# Fitting a minibinder to the acidic surface of Csac_1599

A protein surface crowded with carboxylates poses a chemical problem: its charged groups are already well solvated, and a binder must compensate for any water it displaces while also fitting the nonpolar side chains between them. The UPF0473 protein Csac_1599 from Caldicellulosiruptor saccharolyticus presented such a surface to a 93-residue minibinder.

Target sequence: MDMFADNVVTLVDEEGREISFEMLDKVNYNGNDYIVLLPLEEIEKEDEEAEVIILRIEDRDGEEVYVGVEDEEELENVFEIFQSRFDDEDFDMYDEEDEE

Starting binder: SKVLVFEQSLRTRDGRVFSTLRVYRKSKRRFAVRAVFDITYKSGRTETKVRNFNIRVEDKSLSSEEIQRVAVHRARTFQKVMVAIYAWRARRN

Structure prediction before any mutation:
């Protein structure tokens, strides 16, 4: 259990291994919903970059499933939407008035 | 005043993005983050971006040390995500 992340998603690979992610955003594009994930183990690694993962949300028999995005244009467009939302407003609220 | 409680540098494997993250503790629950990103684009053009923001940790069940670890985790997440974004842009421009 990672007490430091608010939105933890655990996925199971085809070999049954569990991998935990921080969910960074949900993005809508062309009528589909996507989740944007960052592996929790990559966050904990010092001095290493991490890779953001994008999955499409699909409804299969009443259950939500997450599938890889194989179309490069689809992936790029979803990533750009994520970038715009993440890069934006709430992170530029640093206030110099807190200096003395 | 504020106290520096965490500092980390990282560089992408292709060398295009170098980032320094600093997290300062302002009070029990309030932190200031300064993240600097030096970007070298495919074209050779360079750019430096500075991102400043505050973090407030609201969970009242956490000890002071746990509060700091939460703030640092959020700041590290921000740094790594922005490095990924800038690296993607740098490879395309």
């Amino acid at each position: 259990m990672d007490m430091f992340a608010d939105n933890v998603v655990t996925l199971v690979d085809e070999e049954g291994r569990e991998i935990s992610f921080e969910m960074l955003d949900k993005v809508n594009y062309n009528g589909n919903d996507y989740i944007v994930l960052l592996p929790l183990e990559e966050i904990e690694k010092e001095d290493e970059e991490a890779e953001v993962i994008i999955l499409r949300i699909e409804d299969r028999d009443g259950e939500e499933v997450y599938v890889g995005v194989e179309d490069e244009e689809e992936l790029e467009n979803v990533f750009e939407i994520f970038q715009s939302r993440f890069d934006d407003e709430d992170f530029d609220m640093y206030d110099e008035e807190d200096e003395e | 005043s504020k106290v520096l409680v965490f500092e980390q540098s990282l560089r992408t494997r292709d060398g295009r993005v170098f980032s320094t993250l600093r997290v300062y503790r302002k009070s029990k629950r309030r932190f200031a983050v300064r993240a600097v990103f030096d970007i070298t684009y495919k074209s050779g053009r360079t750019e430096t971006k500075v991102r400043n923001f505050n973090i407030r940790v609201e969970d009242k069940s956490l000890s002071s040390e746990e509060i700091q670890r939460v703030a640092v985790h959020r700041a590290r997440t921000f740094q790594k995500v922005m490095v990924a974004i800038y690296a993607w842009r740098a490879r395309r421009n």

All structures and outcomes described here were computed, not measured. Each step changed the parent sequence, meaning the best design up to that point, and was compared with it. Residues belong to the binder unless labelled as the target's.

## The middle and end of the helix

Step 1 made the change F78Y in the helix, and predicted affinity increased. F78 had rested against target F86 and F91. Tyrosine kept both partners and also reached target M93, while N54 gained a hydrogen bond to target D92. The slightly longer aromatic side chain may have fitted this target loop better. The change was carried forward.

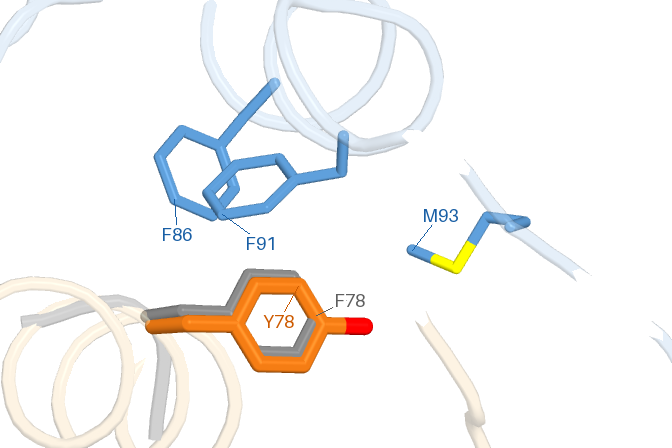
F78Y beside target F86, F91 and M93, with the old side chain gray, the new one orange and target residues blue. In every panel, a dashed line is a polar contact in that particular model; the discussion ignores those that don't recur across predictions.

In step 2, the helix changes I85D and R89P scored far below the parent sequence. I85 had lain against target F82 and Q83, whereas aspartate met target F79 in a shifted pose. Proline lost the hydrogen bond from R89 to target Q83. A carboxylate beside a nonpolar ring and a proline within a helix were both plausible liabilities, but their effects were not separated.

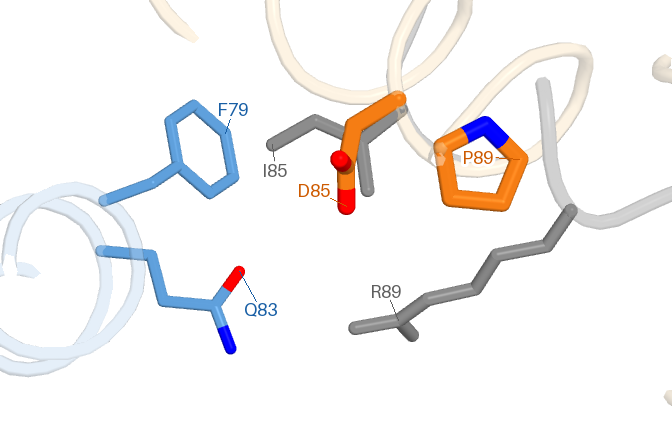
I85D and R89P near target F79 and Q83, with the old binder superimposed on the new pose.

## The fourth strand and the acidic rim

Step 3 combined T12R, N54Y and H73Q, which together were expected to reduce affinity. The loop residue R12 added salt bridges to target E49 and E51. On the fourth strand, however, Y54 kept the backbone pairing with target D92 but lost asparagine's additional hydrogen bond. In the helix, Q73 only grazed target I43 and E44, where histidine had packed against target F4 and I43. The binder shifted, and the losses apparently outweighed the new charge pairs.

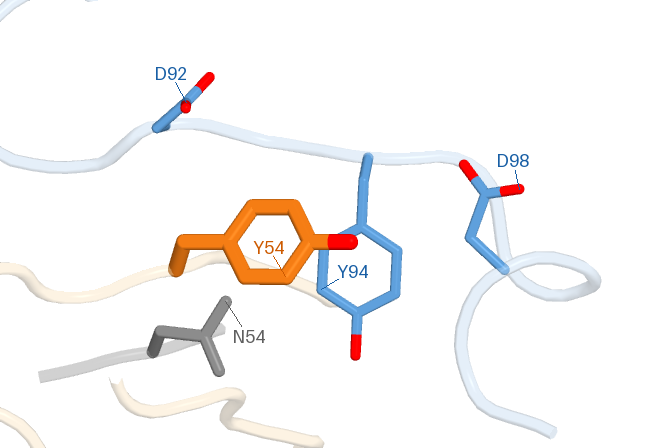
N54Y with target D92, Y94 and D98.

With K2N and N52F in step 4, predicted affinity decreased. N2 gave up lysine's salt bridge to target E99. F52 still touched target Y94, but their backbone hydrogen bond disappeared, as did that between N54 and target D92. Looser pairing along the fourth strand may have contributed, alongside the lost charge.

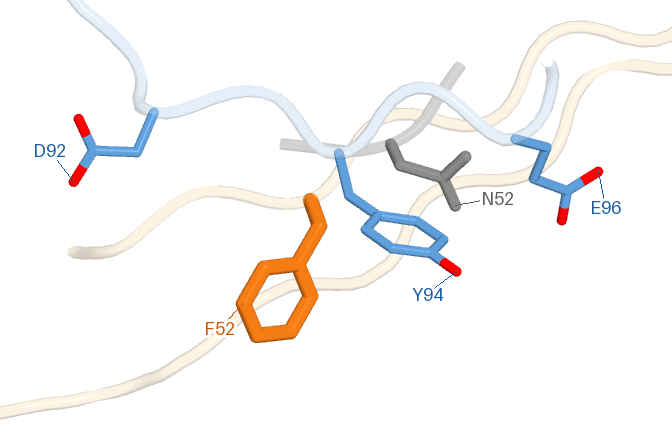
N52F with target D92, Y94 and E96.

Step 5 introduced A87R alone and scored below the parent sequence. This helix alanine had no steady target contact, while arginine formed salt bridges with target E49 and E51. Elsewhere, other salt bridges came and went, and H73 left target F4. The contacts did not clearly explain the result, although exposed ion pairs often barely repay their cost in desolvation.

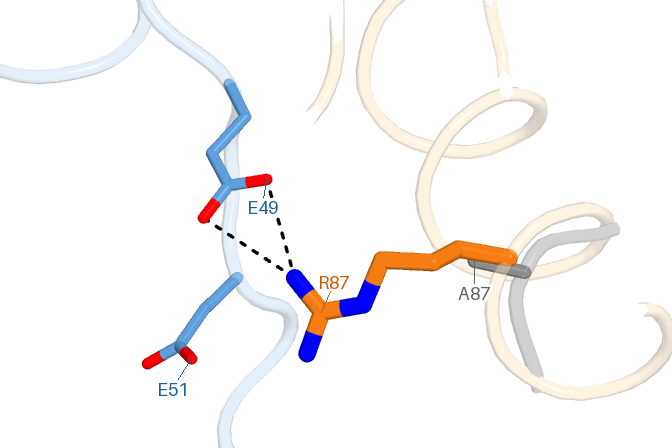
A87R with target E49 and E51.

The changes in step 6, F53L, M82N and W88K, were expected to reduce affinity. On the strand, L53 retained target F91 and M93. In the helix, N82 traded packing against target F86 for a hydrogen bond to target D87, and K88 kept target F79 but lost target E76. Each change removed nonpolar surface, a possible common cause.

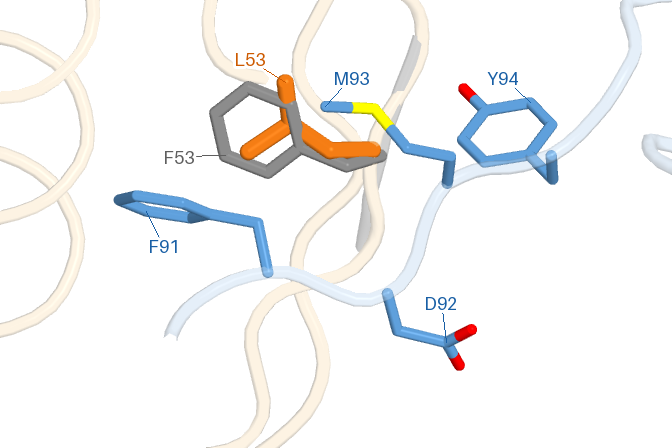
F53L with target F91, D92, M93 and Y94.

## Along the binding face of the helix

Step 7 paired R76L with R92H, and the design scored above the parent sequence. R76 had donated hydrogen bonds to the backbone of target I43 and E44, and R92 had formed salt bridges with target E76 and E80. Both replacements made only glancing contact, so the contacts offered no explanation for the gain. Both changes were kept.

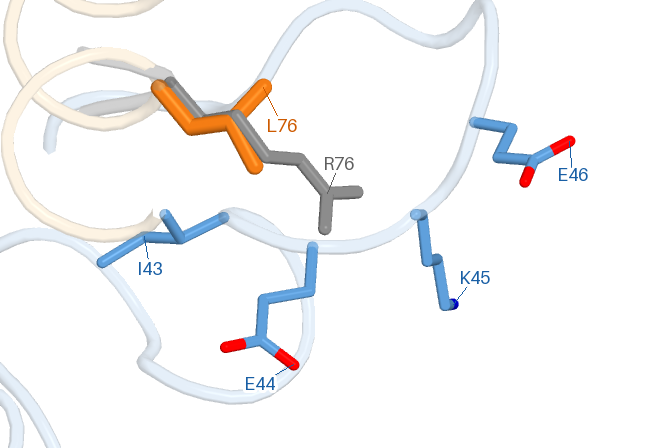
R76L with target I43, E44, K45 and E46.

Step 8 made L76R, T77V and Y78F, and predicted affinity increased. The restored R76 bonded to the backbone of target I43 and K45 and formed a salt bridge with target E44. V77 settled against target E22 and I43, which threonine had only brushed, perhaps because a methyl group suited this partly nonpolar site better than a hydroxyl. The pose shifted: F78 now met target M3 instead of target F86, F91 and M93, and N52 lost its backbone pairing with target Y94. All three changes entered the parent sequence, with no way to divide the credit.

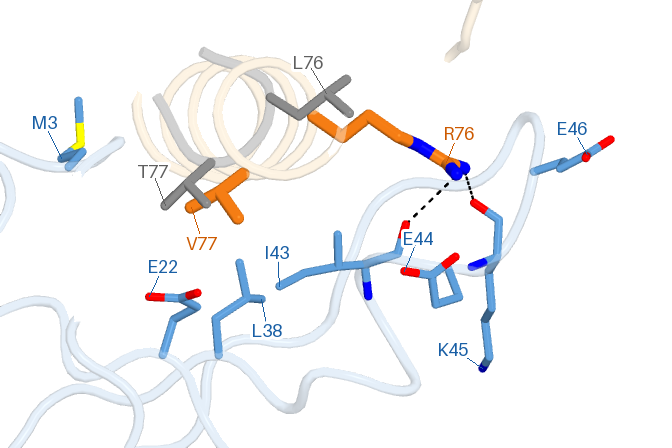
T77V and L76R with target M3, E22, L38 and I43 through E46.

After R13F and H73R in step 9, predicted affinity decreased slightly. F13 preserved its loop's backbone hydrogen bond to target E49 but lost the salt bridge. R73 paired with target D6 and E22, replacing histidine's hydrogen bond to target E22 and packing against target I43, while R76 lost target E44. These gains and losses may have nearly cancelled.

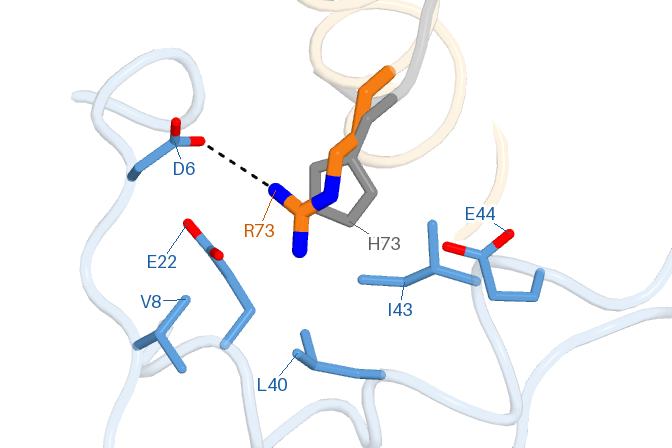
H73R with target D6, V8, E22, L40, I43 and E44.

Step 10 tested W88R alone, which was expected to reduce affinity greatly. Tryptophan had spread across target F79, E80 and Q83 while hydrogen bonding to target E76. Arginine made a salt bridge to target E76 and still touched target F79, but lost the other two partners, and the distant R13 lost its salt bridge. Complementary charge seemed a poor substitute for the broad indole ring.

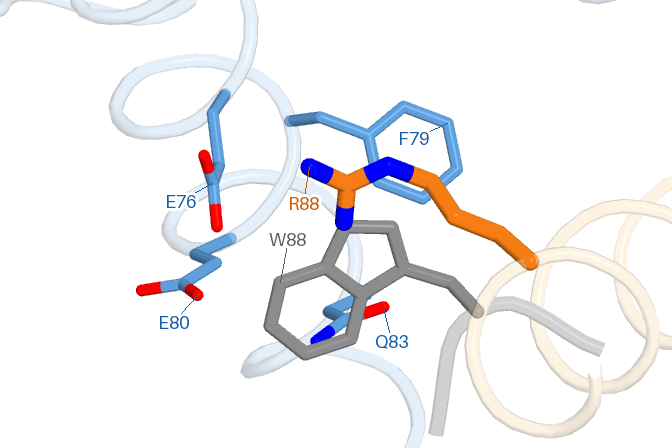
W88R with target E76, F79, E80 and Q83.

Step 11, comprising E65A, V77T and H92R, scored far below the parent sequence. Position 65 had no lasting target contact before or after. T77 lay against target F4, L38 and I43 instead of target E22 and I43, and R92 turned histidine's hydrogen bond with target E76 into a salt bridge. The binder moved, and R13 let go of target E49. The reversions at 77 and 92 were the likelier causes, although an indirect effect of E65A could not be excluded.

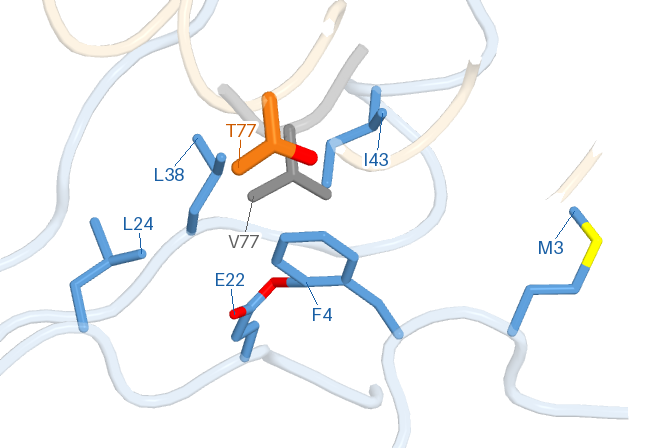
V77T with target M3, F4, E22, L24, L38 and I43.

When step 12 joined R13L to W88R, predicted affinity decreased sharply. L13 scarcely reached target E49, which arginine had held through both backbone and side chain. R88 formed salt bridges with target E76 and E80 but lost tryptophan's contact with target Q83. As in step 10, added charge did not appear to replace the ring.

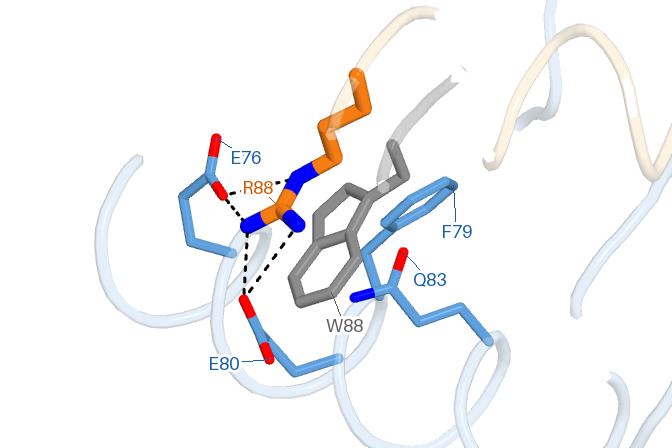
W88R beside target E76, F79, E80 and Q83.

Step 13 brought together T20V, V77T and A84V and was expected to reduce affinity. Position 20, on the second strand, stayed out of steady contact. V84 reached target A50, V52 and F79 more fully than alanine had, while T77 hydrogen bonded to target E22 and exchanged target I43 for target M3 and L38. The pose moved, costing Q8, L10 and T12 contacts with target D47 and E49. Either the bulk at 84 or the hydroxyl at 77 could have displaced the helix.

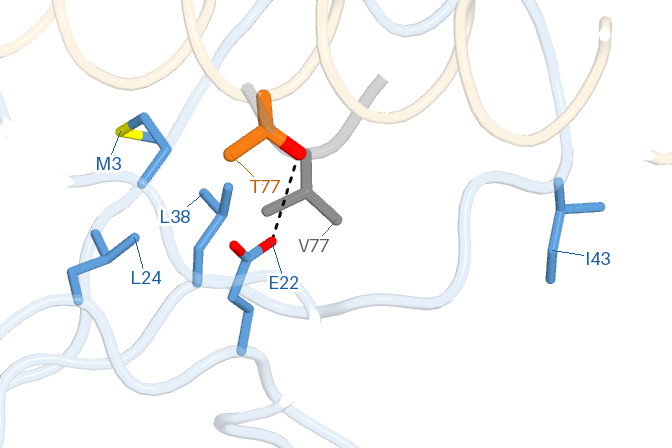
V77T with target M3, E22, L24, L38 and I43.

In step 14, R76L and F78Y scored below the parent sequence. Leucine surrendered arginine's hydrogen bonds to the target backbone and its salt bridge to target E44. In an altered pose, Y78 left target M3 for target F86, F91 and M93. Both changes had featured in earlier gains, suggesting that their value depended on the surrounding sequence and pose.

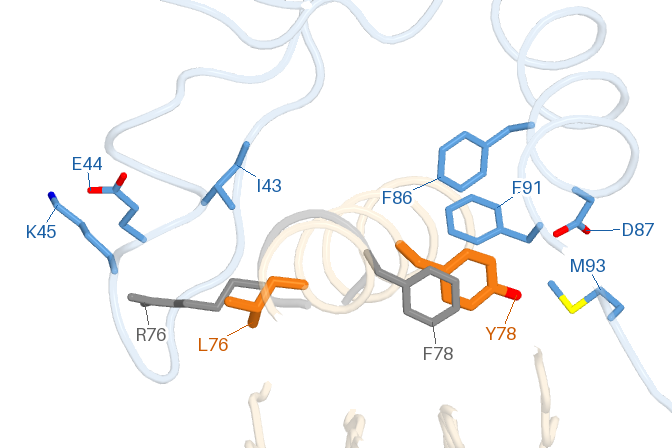
F78Y and R76L with target I43, E44, K45, F86, D87, F91 and M93.

## The whole interface

The best design was the one from step 8. It scored far above the starting binder, yet differed from it only by T77V and R92H.

Final binder: SKVLVFEQSLRTRDGRVFSTLRVYRKSKRRFAVRAVFDITYKSGRTETKVRNFNIRVEDKSLSSEEIQRVAVHRARVFQKVMVAIYAWRARHN

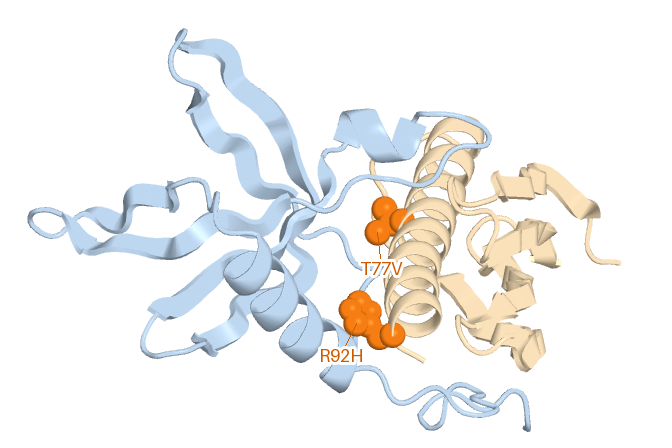
The final complex, with the target pale blue, the binder pale orange and side chains that differ from the start as orange spheres.

The predictions favored a helix with a nonpolar face: V77 against target E22 and I43, F78 and V81 around target M3, I85 against target F82 and F86, and W88 across target F79, E80 and Q83. The clearest evidence supported a large aromatic ring at 88 and the combination of valine at 77 with histidine at 92. Position 78 accepted phenylalanine or tyrosine, depending on context.

Around that face, the favored design placed polar side chains at specific partners. R13 met target E49, H73 met target E22, H92 met target E76, and R76, K80 and R89 bonded to the target backbone. The predictions argued against adding arginine at 87 or 88 merely because the target was acidic. Less certainly, since these changes came in groups, they also disfavored aspartate at 85, proline within the helix and removal of the charge at 13.